# Reshaping a minibinder against an archaeal DsrE family protein

The target was a DsrE family protein from an Archaeoglobi archaeon.

Target sequence: MKMNNSILLCLTVGPYGHEDAFAAIALGNAILARDMEISIVLRDDGVYVAHRDQDPSKIGVPNNLDVLRDFMELGGKVYVSESDMRERGLKKEDLVDGVELISSYLELIESHDVILTF

Starting binder: SLRELIEKFIEALAEAIVESYKKGIPPFPVKIQFKNVSDEEFEELAKELIEELKKLEESNKDLGVEVESASPDPDNNLVIGFRFRRKEELRQ

A model of the two together, with the target as the first chain:
Amino acid sequence: MKMNNSILLCLTVGPYGHEDAFAAIALGNAILARDMEISIVLRDDGVYVAHRDQDPSKIGVPNNLDVLRDFMELGGKVYVSESDMRERGLKKEDLVDGVELISSYLELIESHDVILTF
Amino acid sequence: SLRELIEKFIEALAEAIVESYKKGIPPFPVKIQFKNVSDEEFEELAKELIEELKKLEESNKDLGVEVESASPDPDNNLVIGFRFRRKEELRQ
């Protein structure tokens, strides 16, 4: 059992029409900057947050990919729901490098102490 | 400990809120789930979280914080919504 008091940030909304994805990732970066253990899991429409080809002009906020890349560069782990990708016709090649596909959301939840959901 | 995690999380939340305000991003909701806590522990942690968010609101003139309670189901969720105060509201 881990002694690290880990946080899982669950992002379920896509990058378009909402600023919630940017705000969520910014919170993740702030948490990492404080040497806390945090991972992001992209589920449902949140899987689009990792898509290589996002159109910033339709989002109306700073580029989500920039903050997501910052998160990974700071050592944050990004997981993407494999089943939610499949339902949406997405393939691993559509996603930015560095993300990890997962098949067991329950197993991921069980390994974290606090779940944040956006 | 979980309490230490919550305290550090609140500080990180303050940083994210300030950054969002500076970039013009509107308030965002967040749902927090505390795992493996009793109902009593959950109520205590939620009370502490709300108190710290109130302190944050008091030390940031442009920040308004509104807290929504989630249903106390088995997940023990607390939904936190944030509202940034507009500059014209601050001139009063």

All structures and effects on binding described here were computed, not measured.

## The strand edge and the first helix

The first mutant was S1P+K8F+E19D+Q33R. Binder S1 hydrogen-bonded through its backbone to target N5, K8 lay against target M36, E19 grazed target A26, and Q33 paired with and packed against target I115. Compared with the starting design, predicted affinity was about unchanged. The backbone bonds survived and F8 still met M36, while D19 and the R33 side chain had no steady partners. The starting design was kept.

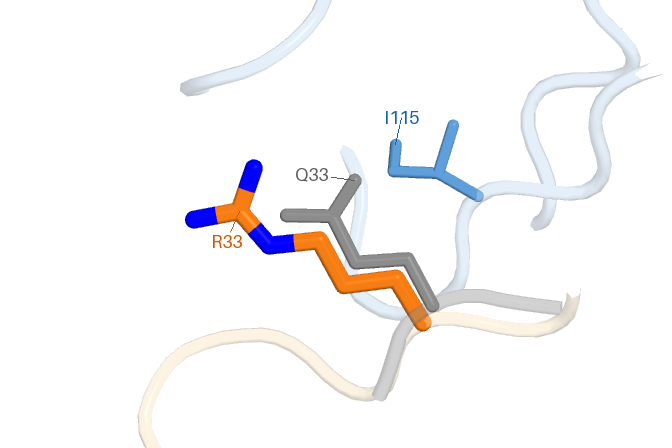
Q33R beside target I115, with the old side chain gray, the new one orange and target residues blue. In every panel, a dashed line is a polar contact in that particular model; the description keeps to bonds found in a majority of the models.

P27S changed a residue in the binder's first strand that had no steady target contact. Once it was made, the binder was predicted to grip more tightly. S27 only brushed target E19 and D20, but binder K23 gained packing on target P62. Removing the proline may have let this segment settle better, and the substitution was carried forward.

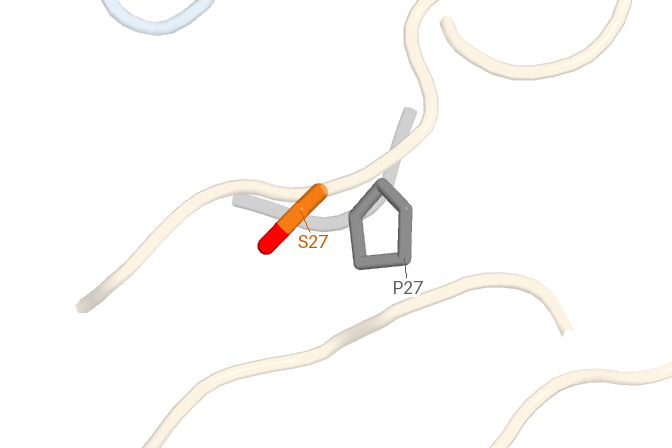
P27S, with no target residue close enough to be drawn.

A12K+E15K+A16H+I25Q altered the first helix and the following loop. Binder A12 packed on target A30 and I31, E15 on A30 with a salt bridge to R34, A16 on A26 and L27, and I25 on E19, F22 and P62. The predicted consequence was a large loss, with no reliable bound pose. Bulky residues may have crowded the close-set helices, and the lysines could have repelled R34.

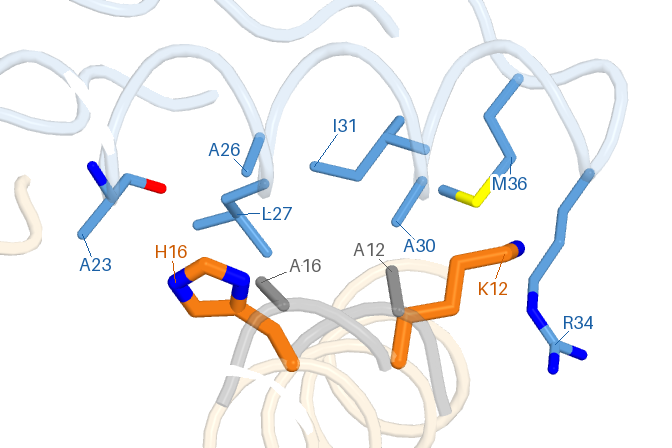
A12K and A16H among target A26, L27, A30, I31 and R34.

I25V shortened the binder side chain resting on target E19, F22 and P62. Against the best design so far, it showed a predicted loss of affinity. Despite small contact gains elsewhere, valine reached only E19, suggesting that isoleucine's extra carbon helped span this patch.

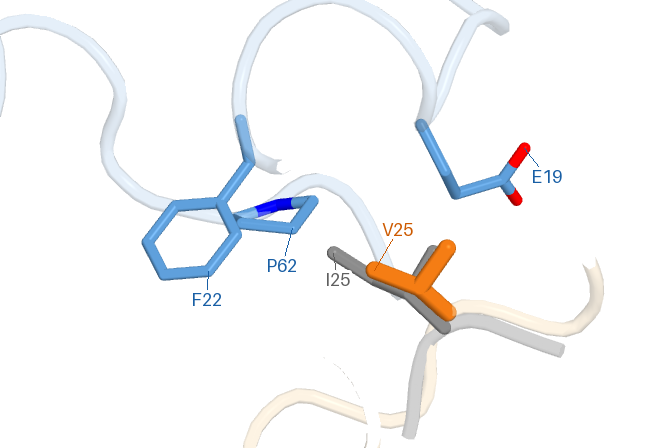
I25V beside target E19, F22 and P62.

A12E+E15A+F34R replaced binder A12, against target A30 and I31, E15, paired with target R34, and F34, on target V114. The modelled grip was far looser, and no trustworthy pose emerged. Putting charges at hydrophobic contacts while removing a salt bridge was a plausible cause, though the effects could not be separated.

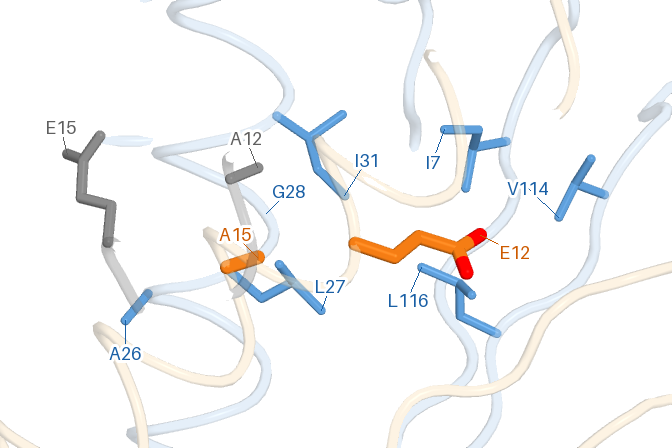
A12E and E15A laid onto the earlier design's pose, near target A26, L27 and I31.

In L2A+A12R+S27Y+K31V, binder L2 had grazed target N5, A12 had packed on A30 and I31, S27 had brushed E19 and D20, and K31 had paired with the T117 backbone. Predicted complex formation suffered greatly. R12 sat close to the like charge of target R34, binder E11 lost its salt bridge there, and F9 left target I31. Arginine probably disturbed the helix packing, although it was not tested alone.

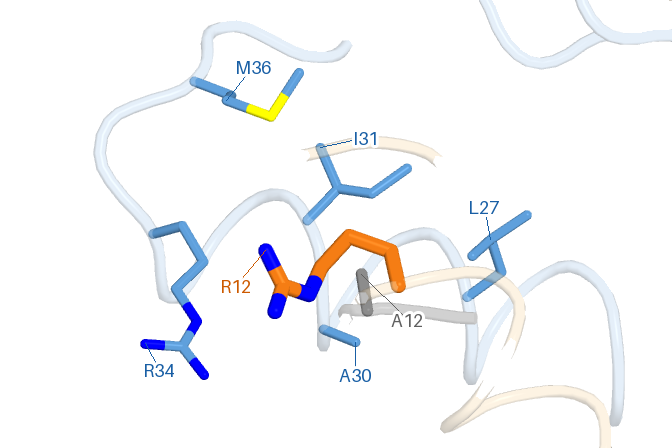
A12R near target A30, I31 and R34.

E11A+E15A+A16P removed the binder glutamates that formed salt bridges with target R34 and changed the alanine against target A26 and L27. This mutant showed a large predicted loss of affinity. A11 offered R34 only a backbone hydrogen bond, and A15 had no steady contact. P16 still packed, even reaching target A30, but proline may have strained the helix, compounding the lost charge pairing.

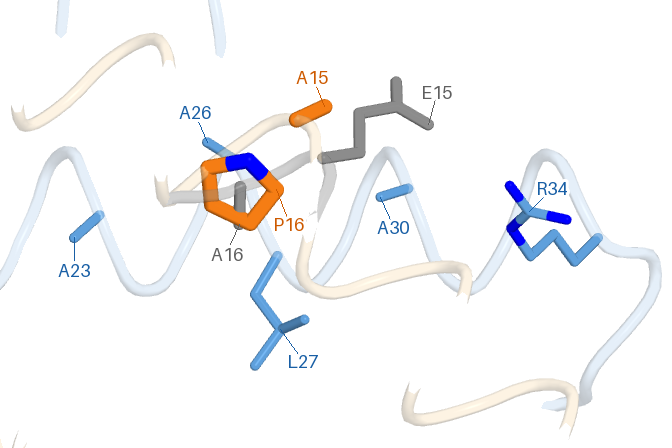
A16P and E15A opposite target A26, L27, A30 and R34.

## Along the paired strands and the flanking helix

K35R changed the residue just beyond the binder's strand, which packed on target I109, D113 and I115 and hydrogen-bonded to the I109 and D113 backbones. With it, the binder was predicted to hold more loosely. Arginine kept those contacts and added a bond to the target H112 backbone, while binder A16 lost target A26. The contacts did not clearly explain the result.

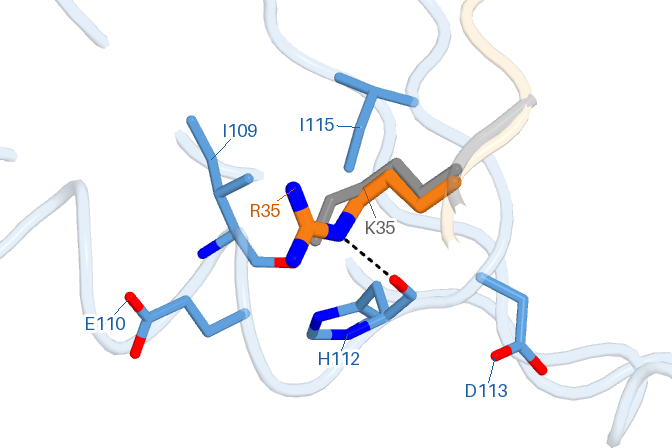
K35R among target I109, E110, H112, D113 and I115.

L13F+F28Y+F34Y enlarged binder L13, on target L27, F28, on A23 and F118, and F34, on V114. The computed effect on binding was a loss. Each kept its partners, so the cause was unclear; extra bulk or hydroxyl groups may have suited these hydrophobic sites poorly.

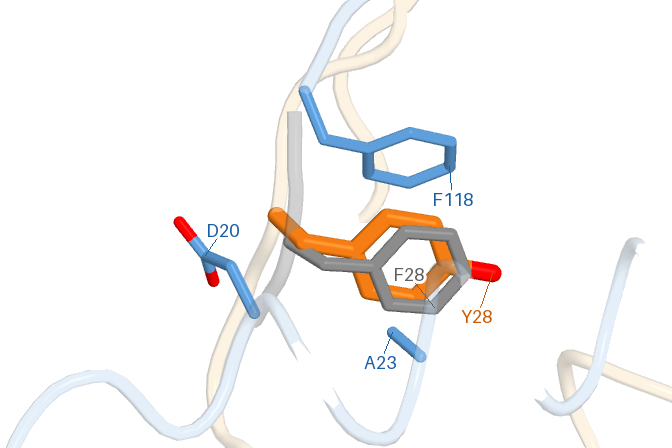
F28Y near target D20, A23 and F118.

L5P+E19A+K23L+I25T involved binder L5, on target N5 and I7, E19, grazing F22, K23, on F22 and P62, and I25, on E19, F22 and P62. Predicted affinity fell below that of the best design so far. L23 kept the lysine's partners, but P5 shifted to target M3, and T25, like valine earlier, reached only target E19. Lost hydrophobic packing was a likely contributor.

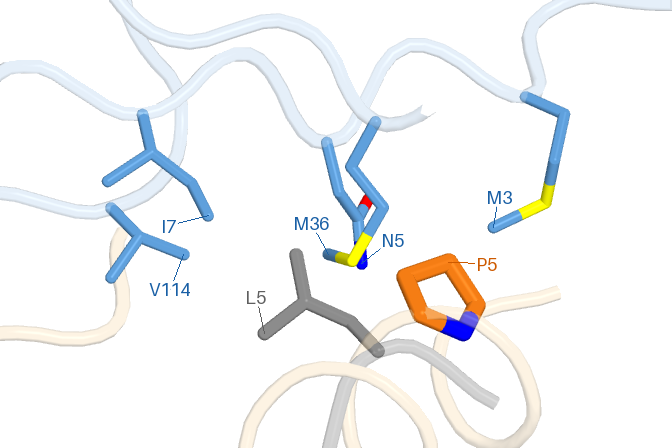
L5P near target M3, N5 and I7.

K31M changed a binder residue paired through its backbone with target T117. The modelled grip loosened. Methionine preserved the pairing and added packing on T117, so the contacts gave no explanation, though the lysine's charge may have mattered.

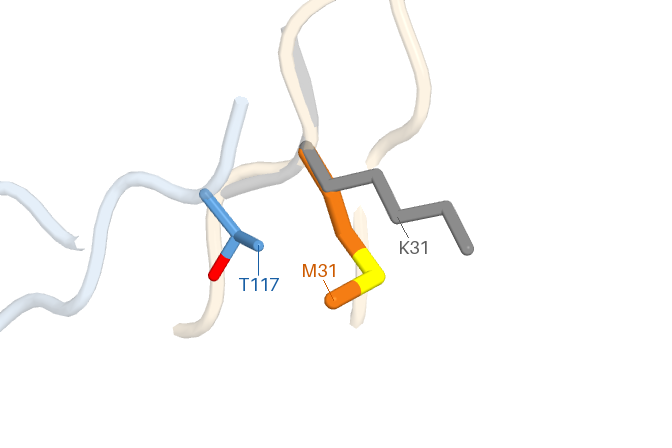
K31M beside target T117.

S1G+S20L+V30F replaced binder S1, barely reaching target M3 and N5, S20, grazing F22 and A23, and V30, on F118. The predicted consequence was a gain. G1 formed a backbone hydrogen bond to N5, L20 packed on F22 and A23, and F30 covered both L116 and F118. Fuller hydrophobic packing probably outweighed the contacts shed by binder E15, A16 and K23. These substitutions joined P27S in the best design so far.

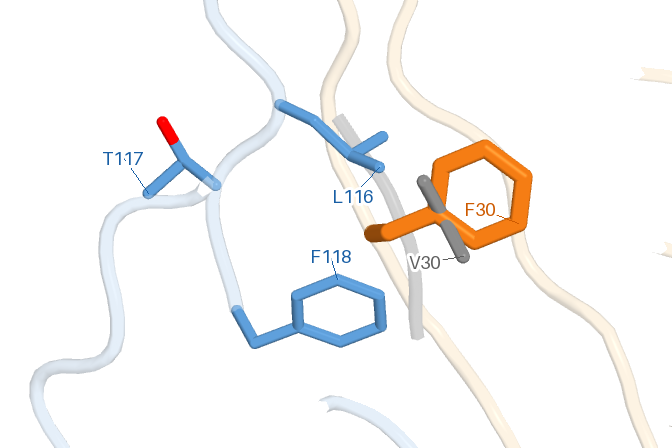
V30F against target L116, T117 and F118.

## The helix face and both ends of the strand

G1T+F9M+E11P changed binder G1, bonded to target N5, F9, packed on L27, I31 and L116, and E11, salt-bridged to R34. The mutant showed lower predicted affinity. T1 kept its bond, but M9 only skimmed target I7, M36 and L116, P11 could not form the salt bridge, and binder F30 lost L116. The F9 ring had likely helped hold this hydrophobic cluster together.

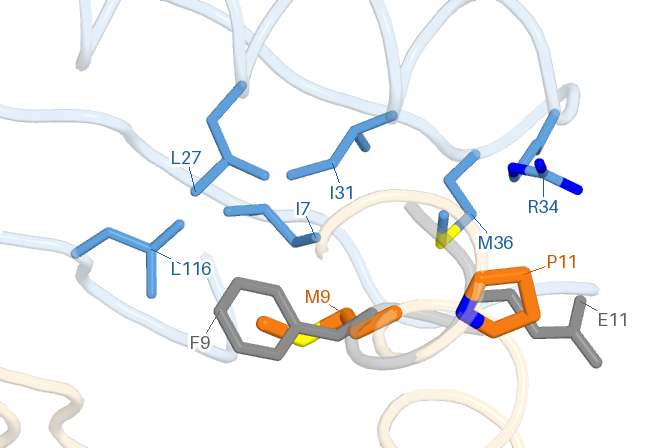
F9M and E11P near target L27, I31, R34 and L116.

In P26R+P29S+K31R+K35R, binder P26 had grazed target E19, P29 had grazed D20 and F118, K31 had paired with T117, and K35 had lain on I109, D113 and I115. Once these were made, the predicted grip tightened. The backbones of binder R26 and S27 now hydrogen-bonded to target E19, and that of S29 to D20. R31 packed on T117, and R35 bonded to the backbones of I109, E110 and H112, although binder F28 lost target F118.

Proline lacks an amide hydrogen, so replacing it plausibly freed the backbone to engage the acidic residues. K35R alone had lowered predicted affinity, so here it was either helped by its context or offset by the others. The whole set was carried forward.

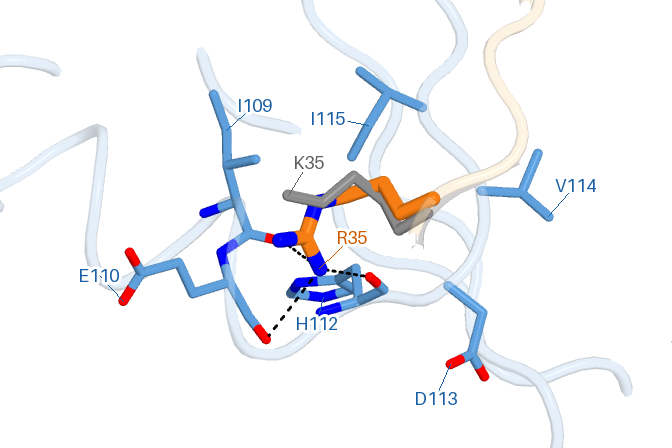
K35R near target I109, E110, H112, D113 and I115.

E11K+F28Y+Q33M altered binder E11, salt-bridged to target R34, F28, on A23, and Q33, paired with I115. The computed result was weaker binding. Y28 kept its contact and M33 added packing on I115, but K11 had no steady partner, and binder L5 slipped off target I7 and V114. Reversing the charge beside R34 was a likely cause, though F28Y had also appeared in an earlier loss.

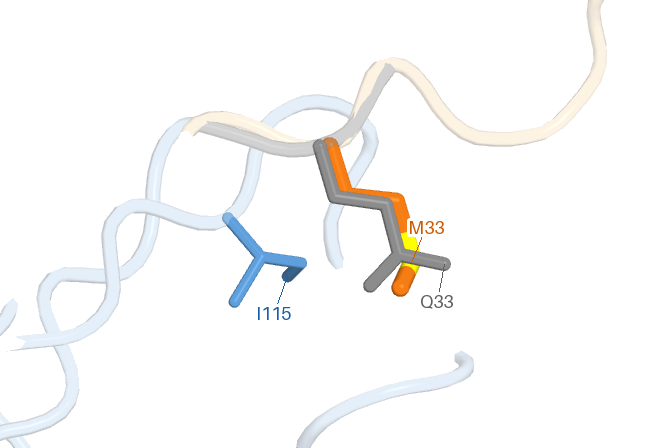
Q33M beside target I115.

A16H+S29H+F30D+R31V changed binder A16, on target L27, S29, bonded to D20, F30, on L116 and F118, and R31, on T117. Predicted affinity dropped far below the best design so far. H16 shifted to target A26 and A30, H29 lost the D20 bond, and V31 kept only backbone pairing. D30 bonded to the T117 backbone but set a charge against L116 and F118, which was probably costly.

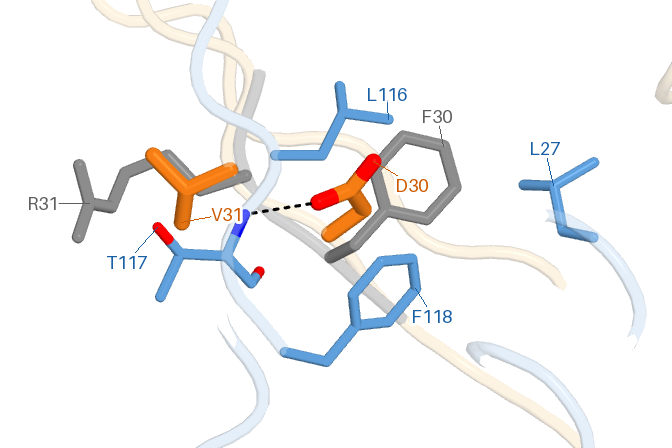
F30D and R31V near target L116, T117 and F118.

## What the target wants

The best design overall carried S1G+S20L+P26R+P27S+P29S+V30F+K31R+K35R. It ranked far above the start in predicted binding, with a confidently modelled interface.

Final binder: GLRELIEKFIEALAEAIVELYKKGIRSFSFRIQFRNVSDEEFEELAKELIEELKKLEESNKDLGVEVESASPDPDNNLVIGFRFRRKEELRQ

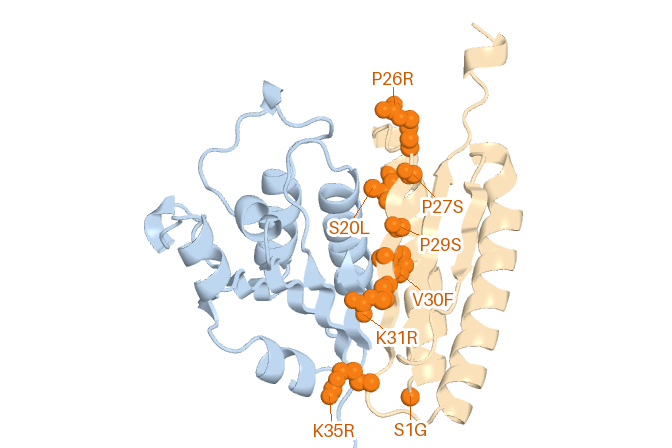
The final complex, with the target pale blue, the binder pale orange and side chains that differ from the start as orange spheres.

The predictions favored a binder strand pairing through positions 31, 33 and 35 with target T117, I115 and D113, beside a hydrophobic core. Binder L5, F9, L13, F30, I32 and F34 covered target I7, L27, I31, V114, L116 and F118, while L20, I25 and F28 packed around target F22 and A23. On the helix, the preferred arrangement was alanine at 12 and 16, close against the target helix, and glutamate at 11 and 15, facing target R34. Near target E19 and D20, the models favored a proline-free backbone at 26, 27 and 29.

They disfavored shortening I25 and putting methionine at 31, and supported arginine at 35 only in combination. Mutants with several substitutions also argued against charges in the core, bulk at 12 or 16, positive residues facing R34, and prolines within the helix.